The target is UPF0179 protein Maeo_1037 from Methanococcus aeolicus: MDKRITLIGSKIAKTGNEFIYCGVLEECSECRFKKICHDGLIVGKRYRIVSVRSAKHPCIAYGDGVKVIEVEPSNNFTILIESKKALEGLTLSHSDIQCNNILCKYYNLCHSEGMPEKYKIMELHEKIKCPKGNSLIKATVSTIN

The starting binder is an antibody Fv with these heavy and light chains: VH: QVQLQESGPGLVKPSQTLSLTCTVSGYSISTGYYWHWIRQHPGKGLEWIGSIFHEGDTYYNPSLKSLVTISADTSKNQFSLKLSSVTAADTAVYYCARNYDEGDSPYYMDVWGQGTTVTVSS VL: DIQMTQSPSSVSASVGDRVTITCKASQGIRTYVAWYQQKPGKAPEPLIYDASTLQSGVPSRFSGSGSGTDFTLTISSLQPEDFATYYCQQARSFPPTFGQGTKLEIK

Modelled complex:
């Protein structure tokens, strides 16, 4: 595991939490922490928080400040996929679910960022009630490059 | 009603390619999701061979050492199985099947073909 | 691959009997089990999906139960048309696999 130090908003700085690194914000261009926040992270890559230091530091992007965290890459994550495609152990090609409802409580699971071209289904969970009537199942998937 | 019918040679020589076609009537293969091939050996149970997803992706049983190819021809409403380098161990009744659309898994099968016997013999 | 082991391999029974067939998965598959009936010279036909859901048109004397690794097909009162071979199938993990079958014979 290639562990790295970074900073993240104090409200979400909790061991076990995951996030997608979205790159350097415009507000960070002159920040004294810019290098430690951003060096070594890959835009679009998912990371898991493995430790959190308690001290808060001010940050223009996070109103409640930031905490120093240690992170590692996370290759497993949860998405919604068409239930008719799904069997544990299959490798599927990614296809976007055609839905523009950004207010849907499942939006981020249907439109997960950083999805590889192909993924392996590690575990199938419950089917969900899609407001548009799509037949979807929640799945833990793994990247295979 | 939906019907599936296997066709192809009943006798194939060792080392040759077994080639079977499933003709689907009463239902478009492009409307369905998974189209399966299953075989049943003499005195043994059922073995899933592979499937083709309606958009062309194929999935094969990893335990089969023969080169398996499944393809579809939507203009003829057919999907086909090719099994290369066959041996006597490939002697079986071969079925095609459609996935059951209402269950929690696409690998349940609701409509099966009649089955066709293939013998691999010199 | 998940091994599906059926018991018994065969059973002799009379019309009107209650028959129970079991199927054990080598690892947990929740309720992702189907049951099929196969008569001689015919293709398998679906009976039960998702461990306990009867296929449309299947008589209510058939029932299924179980979760995890242990599954049961029950015929509450055998009819003459029920003498056949029965297969369980797991459909949770790739590749899908079948039990070896249970032959139900007339006594």
């Amino acid at each position: 595991m290639d562990k790295r130090i970074t900073l993240i908003g104090s409200k979400i700085a909790k061991t076990g939490n995951e996030f997608i690194y979205c790159g350097v914000l415009e507000e960070c261009s002159e920040c004294r922490f810019k290098k430690i926040c951003h060096d070594g992270l890959i835009v679009g890559k998912r990371y898991r928080i493995v430790s959190v230091r308690s001290a808060k530091h001010p940050c223009i992007a996070y109103g409640d400040g930031v905490k120093v965290i240690e992170v590692e890459p996370s290759n497993n994550f949860t998405i919604l996929i068409e239930s008719k495609k799904a069997l544990e152990g299959l490798t599927l090609s990614h296809s976007d679910i055609q839905c523009n409802n950004i207010l849907c409580k499942y939006y981020n699971l249907c439109h997960s960022e950083g999805m590889p071209e192909k993924y392996k289904i590690m575990e199938l969970h419950e089917k969900i009630k899609c407001p548009k009537g799509n037949s979807l199942i929640k799945a833990t998937v793994s990247t295979i490059n | 009603q939906v019907q599936l019918q296997e066709s192809g040679p009943g006798l194939v020589k060792p080392s040759q390619t077994l080639s079977l076609t499933c003709t689907v009537s009463g239902y478009s293969i492009s409307t369905g999701y998974y189209w399966h091939w299953i075989r049943q050996h003499p005195g043994k149970g059922l073995e899933w061979i592979g499937s083709i997803f309606h958009e062309g992706d194929t999935y094969y049983n990893p335990s089969l050492k023969s080169l398996v190819t499944i393809s579809a021809d939507t203009s003829k409403n057919q999907f086909s199985l090719k099994l290369s380098s066959v041996t006597a161990a490939d002697t079986a009744v071969y079925y095609c099947a459609r996935n059951y659309d209402e269950g929690d898994s696409p690998y349940y099968m609701d409509v099966w073909g009649q089955g066709t016997t293939v013998t691999v013999s010199s | 691959d998940i091994q599906m082991t059926q018991s018994p391999s065969s059973v002799s029974a009379s019309v009107g009997d209650r028959v129970t067939i079991t199927c054990k998965a080598s690892q947990g598959i929740r309720t992702y089990v189907a049951w099929y009936q196969q008569k001689p010279g015919k293709a398998p036909e679906p009976l039960i999906y998702d461990a306990s859901t009867l296929q449309s048109g299947v008589p209510s004397r058939f029932s299924g139960s179980g979760s995890g690794t242990d599954f049961t097909l029950t015929i509450s009162s055998l009819q003459p048309e029920d003498f056949a071979t029965y297969y369980c199938q797991q459909a949770r993990s790739f590749p899908p696999t079948f039990g070896q079958g249970t032959k139900l014979e007339i006594k």

The site spans target Glu82 to Ser93, where charged residues lie beside several leucines, along with target Lys118, Leu124, His125, Lys127, Ser135 and Ile137. Binder residues are marked heavy or light, and numbering is sequential along each chain. All structures and binding effects are computed, not measured. Each round tests swaps on the template, the best design so far.

## Round 1

What heavy p.His54Tyr + p.Asn99Asp does, basically, is boost predicted binding by a wide margin. The starting design has no reliable placement on the target, but this variant does, with heavy Asp99 in CDR-H3 forming a salt bridge to target Lys84. Heavy Tyr54 in CDR-H2 makes no lasting contact, so the new charge pair is the likelier cause. Both swaps enter the template.

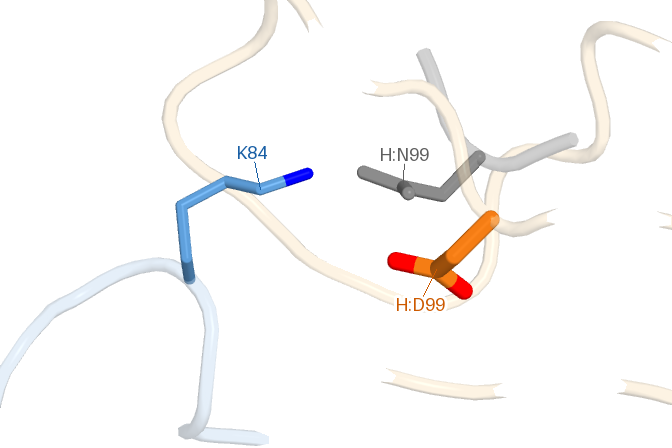
Heavy p.Asn99Asp beside target Lys84, with the old side chain gray, the new one orange and the target blue. Dashes in these pictures mark polar contacts in a single prediction; some don't hold up in repeat predictions, and the text doesn't count them.

## Round 2

Heavy p.Thr31Ser + light p.Asp50Glu + light p.Phe94Trp, when placed in the template, shifts modelled binding unfavorably. Heavy position 31 stays off the target, while the longer light Glu50 in CDR-L2 gains a salt bridge to target Lys127. In CDR-L3, light Trp94 rests against target Leu87, Gly89 and Leu90 as phenylalanine does, but neighboring light Ser93 loses its hydrogen bond to target Glu88. The bulkier ring may disturb the loop. The template stands.

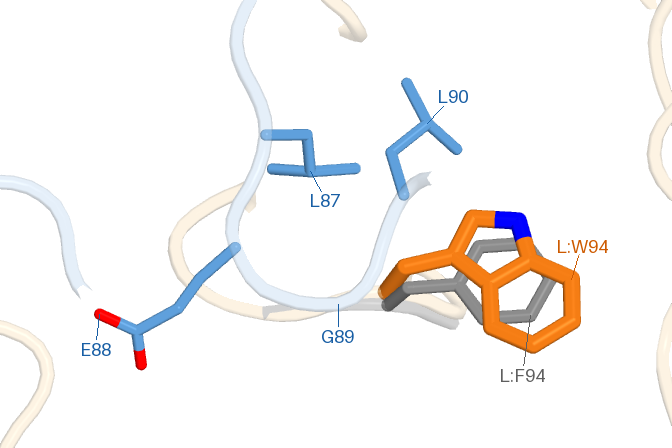
Light p.Phe94Trp with target Leu87, Glu88, Gly89 and Leu90.

## Round 3

All told, the heavy p.Phe53Gln + heavy p.Asp101Phe + light p.Ser93Trp variant is predicted to bind far more weakly. In the template, heavy Phe53 lies against target Lys85, heavy Asp101 grazes target Lys84, and light Ser93 hydrogen-bonds to target Glu88. With all three changed sharply in size or polarity, the binder has no dependable pose. No single swap can be blamed, and none is kept.

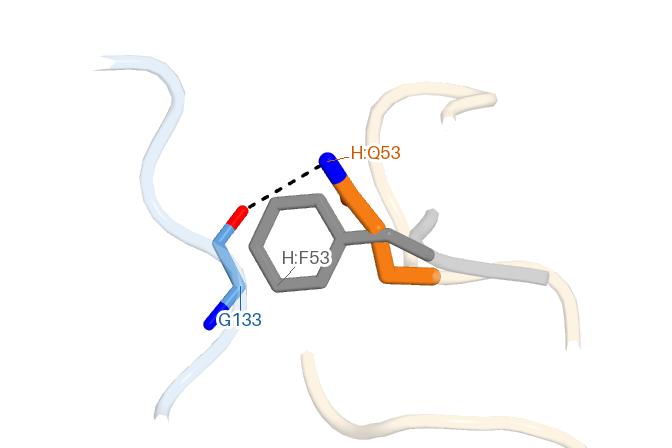
Heavy p.Phe53Gln with target Gly133, the old binder overlaid on the new pose.

## Round 4

It is the heavy p.Thr31Ser + light p.Asp50Glu + light p.Pro96Leu variant that is assessed here, and its computed binding is far weaker than the template's. None of the replaced residues holds a steady contact, yet the pose becomes uncertain. The first two swaps left a pose intact in round 2, which suggests that the rigid light Pro96 supports the shape of CDR-L3. The swaps are dropped.

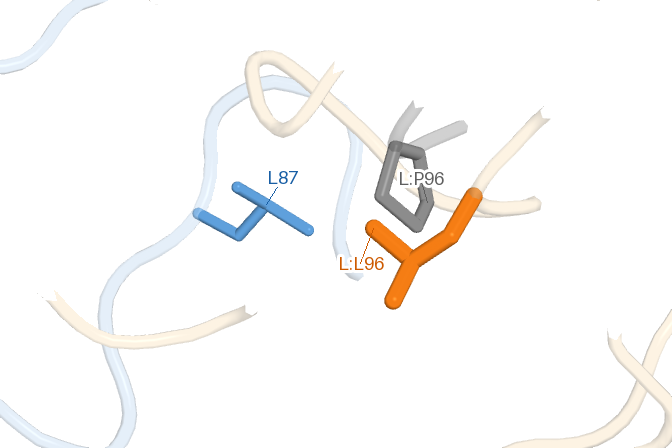
Light p.Pro96Leu with target Leu87.

## Round 5

What heavy p.Tyr54His + p.Lys65Glu does is leave predicted binding about as it was. Neither heavy position 54 nor framework position 65 engages the target, before or after. Elsewhere, heavy Asp101 gains a salt bridge to target Lys84, while hydrogen bonds to target Lys84 and His125 disappear. Restoring histidine at no apparent cost points to heavy Asp99 as the source of the round 1 gain. The template stays.

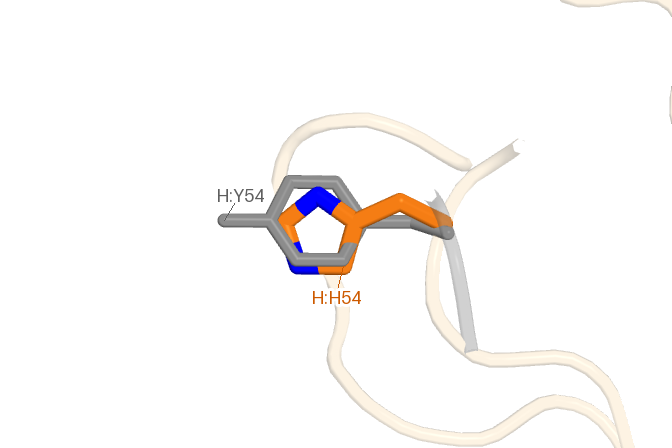
Heavy p.Tyr54His, with no target residue near enough to draw.

## Round 6

Heavy p.Tyr54His + p.Ser105Asn, placed in the template, leaves expected binding roughly where it was. Heavy His54 again makes no steady contact, and heavy Asn105 in CDR-H3, polar like serine, keeps the hydrogen bond to target Lys127. Heavy Asp104 trades its packing and salt bridge with that lysine for a hydrogen bond to target Ser135. Neither swap is retained.

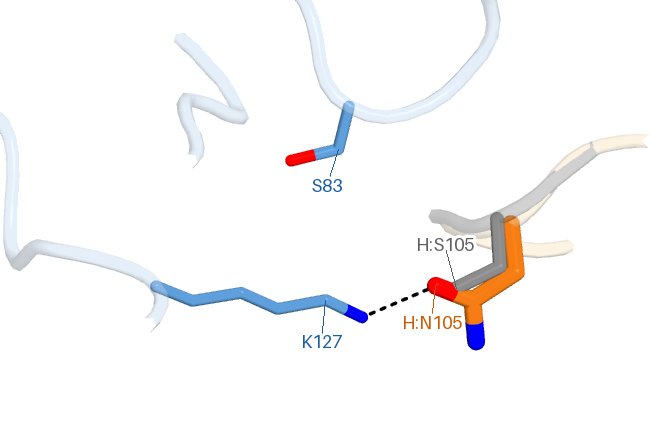
Heavy p.Ser105Asn with target Ser83 and Lys127.

## Round 7

All told, the heavy p.Thr31Ser + heavy p.Tyr100Trp + light p.Asp50Glu variant is modelled to bind slightly more strongly. Heavy Ser31 remains out of contact, and heavy Trp100 only brushes target Lys84, where tyrosine made a backbone hydrogen bond. Light Glu50 again pairs with target Lys127, plausibly because it reaches farther than aspartate, though its share of the gain is not isolated.

All three swaps join the template. Two also appeared in rounds 2 and 4, which strengthens the suspicion against light Trp94 and Leu96.

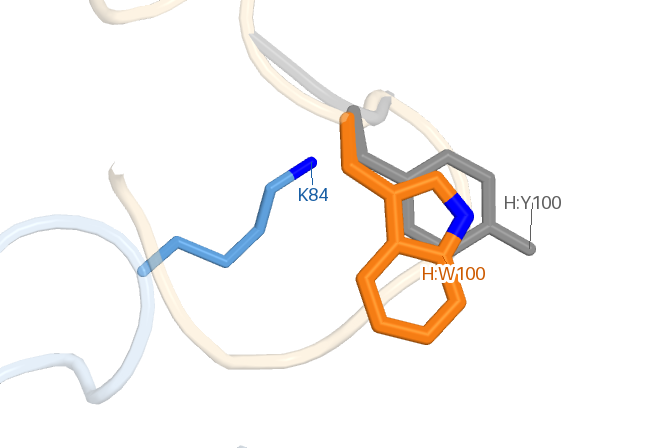
Heavy p.Tyr100Trp with target Lys84.

## Round 8

It is heavy p.Gly103Asp + heavy p.Ser105His + light p.Tyr32Trp that is assessed here, and predicted binding is on par with the template's. Heavy position 103 skims target Lys84 either way. Light Trp32 in CDR-L1 settles against target Leu124 and Ile137, a hydrophobic patch that tyrosine hardly uses. Heavy His105, however, replaces serine's hydrogen bond to target Lys127 with glancing contacts. Polar contacts elsewhere come and go, so gains and losses may cancel. The template is unchanged.

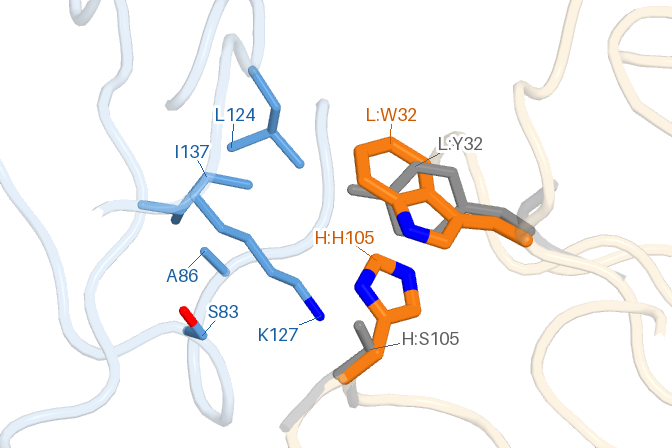
Heavy p.Ser105His + light p.Tyr32Trp with target Ser83, Ala86, Leu124, Lys127 and Ile137.

## Round 9

What heavy p.Ser105His + light p.Tyr32Trp + light p.Glu50Tyr does, basically, is leave computed binding as it was. Light Trp32 again covers target Leu124, while target Lys127 loses both its hydrogen bond from heavy position 105 and its salt bridge from light position 50. That bridge therefore seems dispensable, at least in this combination. Nothing carries forward.

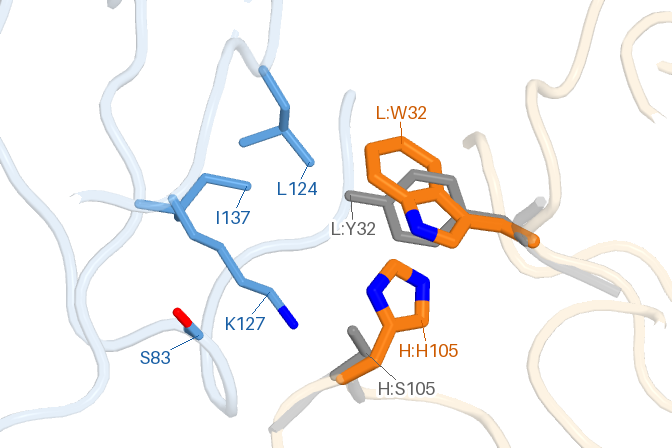
Heavy p.Ser105His + light p.Tyr32Trp with target Ser83, Leu124, Lys127 and Ile137.

## Round 10

Heavy p.Trp100Phe, when placed in the template, leaves modelled binding about where it was. Both rings make only slight contact with target Lys84, so the larger indole appears to add little. Heavy Asp57 gains a salt bridge to target Lys118 without evident benefit. The template keeps tryptophan.

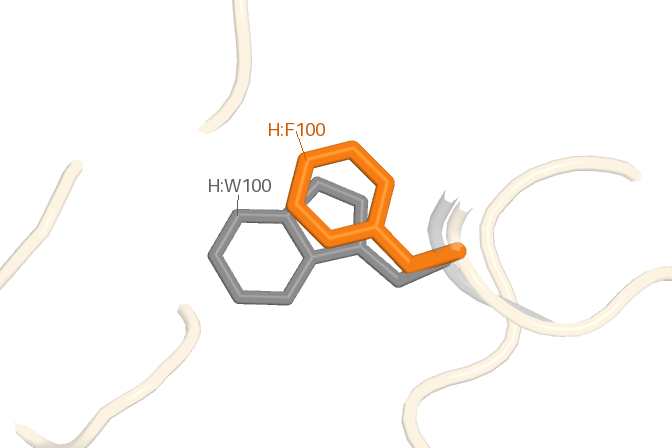
Heavy p.Trp100Phe, with no target residue close enough to show.

## Round 11

All told, the heavy p.Phe53Trp + p.Trp100Tyr variant is expected to bind slightly more weakly. Heavy Trp53 spreads beyond target Lys85 onto Glu82 and Lys84, and heavy Tyr100 regains its backbone hydrogen bond to target Lys84. Despite these and other gains, heavy Tyr33 loses its hydrogen bond to target Glu82 and its packing against Glu82 and Lys85. The larger ring at heavy position 53 may be crowding out a useful neighbor. The template stands.

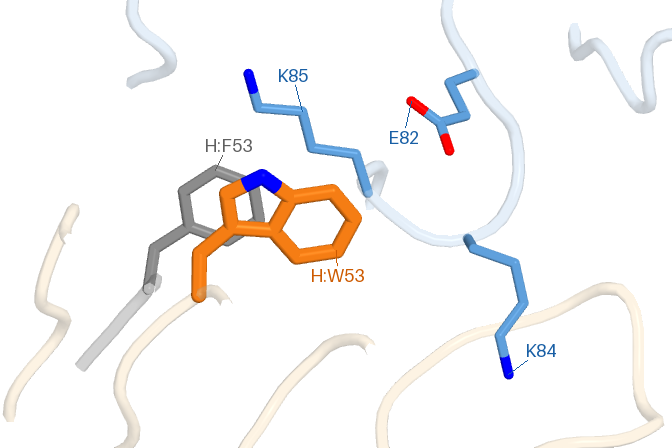
Heavy p.Phe53Trp with target Glu82, Lys84 and Lys85.

## Round 12

It is heavy p.Ser31Arg + heavy p.Ser105His + light p.Tyr32Trp that is assessed here, and its predicted binding roughly matches the template's. Heavy Arg31 in CDR-H1, like serine, finds no steady partner. Light Trp32 lies on target Leu124 and light Ser93 gains packing against target Glu88, but heavy position 105 and light Glu50 give up their bonds to target Lys127. The trade looks even, and the swaps are set aside.

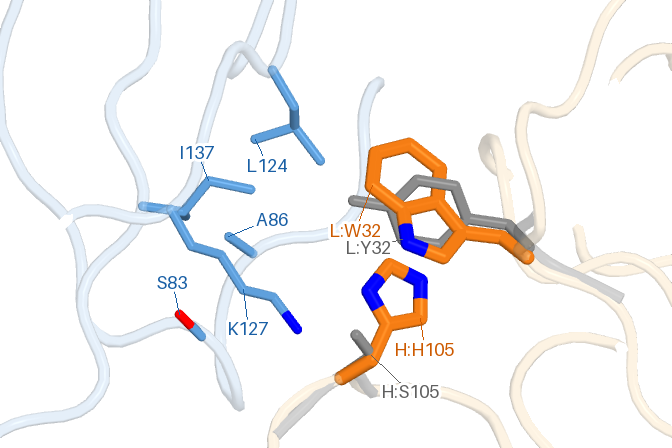
Heavy p.Ser105His + light p.Tyr32Trp among target Ser83, Ala86, Leu124, Lys127 and Ile137.

## Round 13

What heavy p.Ile29Phe + heavy p.Ser105His + light p.Lys24Arg + light p.Tyr32Trp + light p.Val33Leu does is boost predicted binding slightly. As before, light Trp32 meets target Leu124, heavy His105 grazes target Ser83, Lys84 and Ala86, and target Lys127 loses its bonds to heavy position 105 and light Glu50.

Similar contacts brought no gain in round 12, so they do not explain this one. Heavy Phe29, light Arg24 and light Leu33 stay off the target, like the residues they replace, but might adjust the CDR1 loops. All five swaps enter the template.

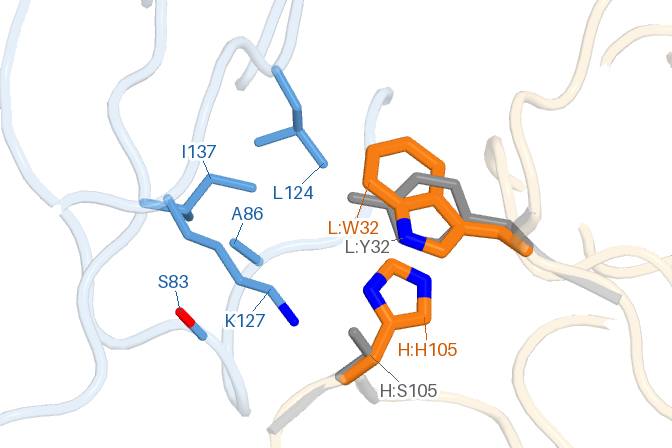
Heavy p.Ser105His + light p.Tyr32Trp beside target Ser83, Ala86, Leu124, Lys127 and Ile137.

## Round 14

Light p.Arg92Ile, when placed in the template, shifts computed binding slightly for the worse. Light Arg92 in CDR-L3 forms a salt bridge with target Glu88, whereas the uncharged isoleucine makes a backbone-to-backbone hydrogen bond. Light Trp32 gains contact with target Ile137 and light Glu50 pairs again with target Lys127, but these apparently do not repay the lost charge pair. Arginine stays.

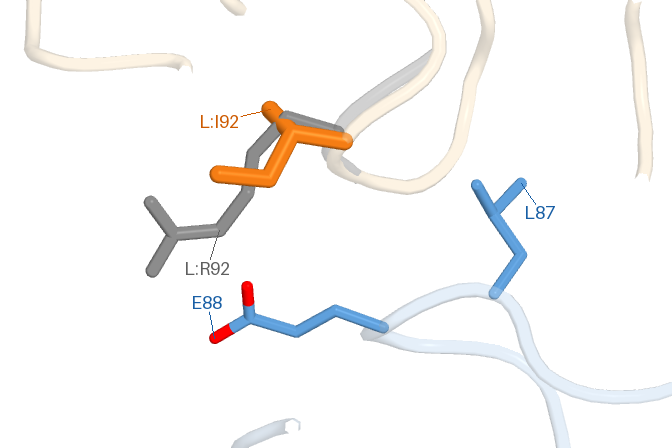
Light p.Arg92Ile with target Leu87 and Glu88.

## The resulting design

The best design overall is the round 13 template: VH: QVQLQESGPGLVKPSQTLSLTCTVSGYSFSSGYYWHWIRQHPGKGLEWIGSIFYEGDTYYNPSLKSLVTISADTSKNQFSLKLSSVTAADTAVYYCARDWDEGDHPYYMDVWGQGTTVTVSS VL: DIQMTQSPSSVSASVGDRVTITCRASQGIRTWLAWYQQKPGKAPEPLIYEASTLQSGVPSRFSGSGSGTDFTLTISSLQPEDFATYYCQQARSFPPTFGQGTKLEIK

It carries heavy p.Ile29Phe + p.Thr31Ser + p.His54Tyr + p.Asn99Asp + p.Tyr100Trp + p.Ser105His and light p.Lys24Arg + p.Tyr32Trp + p.Val33Leu + p.Asp50Glu. Its interface is confidently modelled, and its predicted binding is far better than the starting design's.

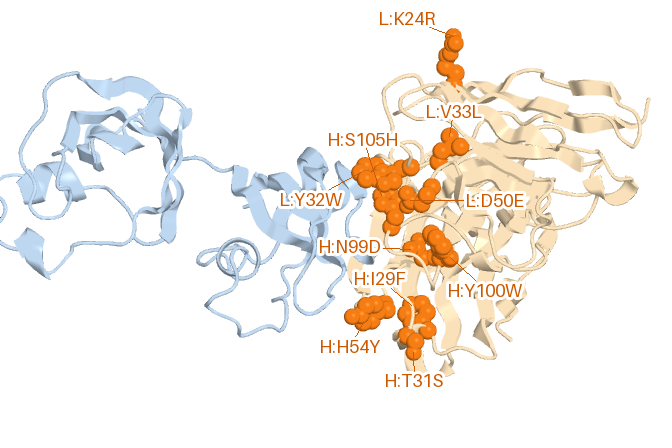
The whole final complex, with the target pale blue, the binder pale orange and side chains that differ from the start as orange spheres.

The predictions favor rings over the target's leucines and the nonpolar stems of its lysines. Heavy Tyr33, Tyr34 and Phe53 gather around target Lys85. Heavy Tyr59, Pro106 and Tyr107 and light Phe94 cover the patch formed by target Leu87 and Leu90, while light Trp32 meets target Leu124.

They also favor complementary charges and hydrogen bonds around this packing: light Arg92 to target Glu88, heavy Asp104 to target Lys127, heavy Asp57 to target Ser93, and light Arg30 to the backbone of target Leu124 and His125. Aspartate at heavy position 99 is the likeliest source of the largest gain, although its bridge to target Lys84 is absent from the final interface.

Heavy positions 31, 54, 100 and 105 appear tolerant of the alternatives tried. The predictions disfavor trading light Arg92 for isoleucine. On the less direct evidence of combined swaps, they also argue against enlarging heavy Phe53 or light Phe94 to tryptophan, replacing light Pro96, or overhauling heavy Phe53, heavy Asp101 and light Ser93 together.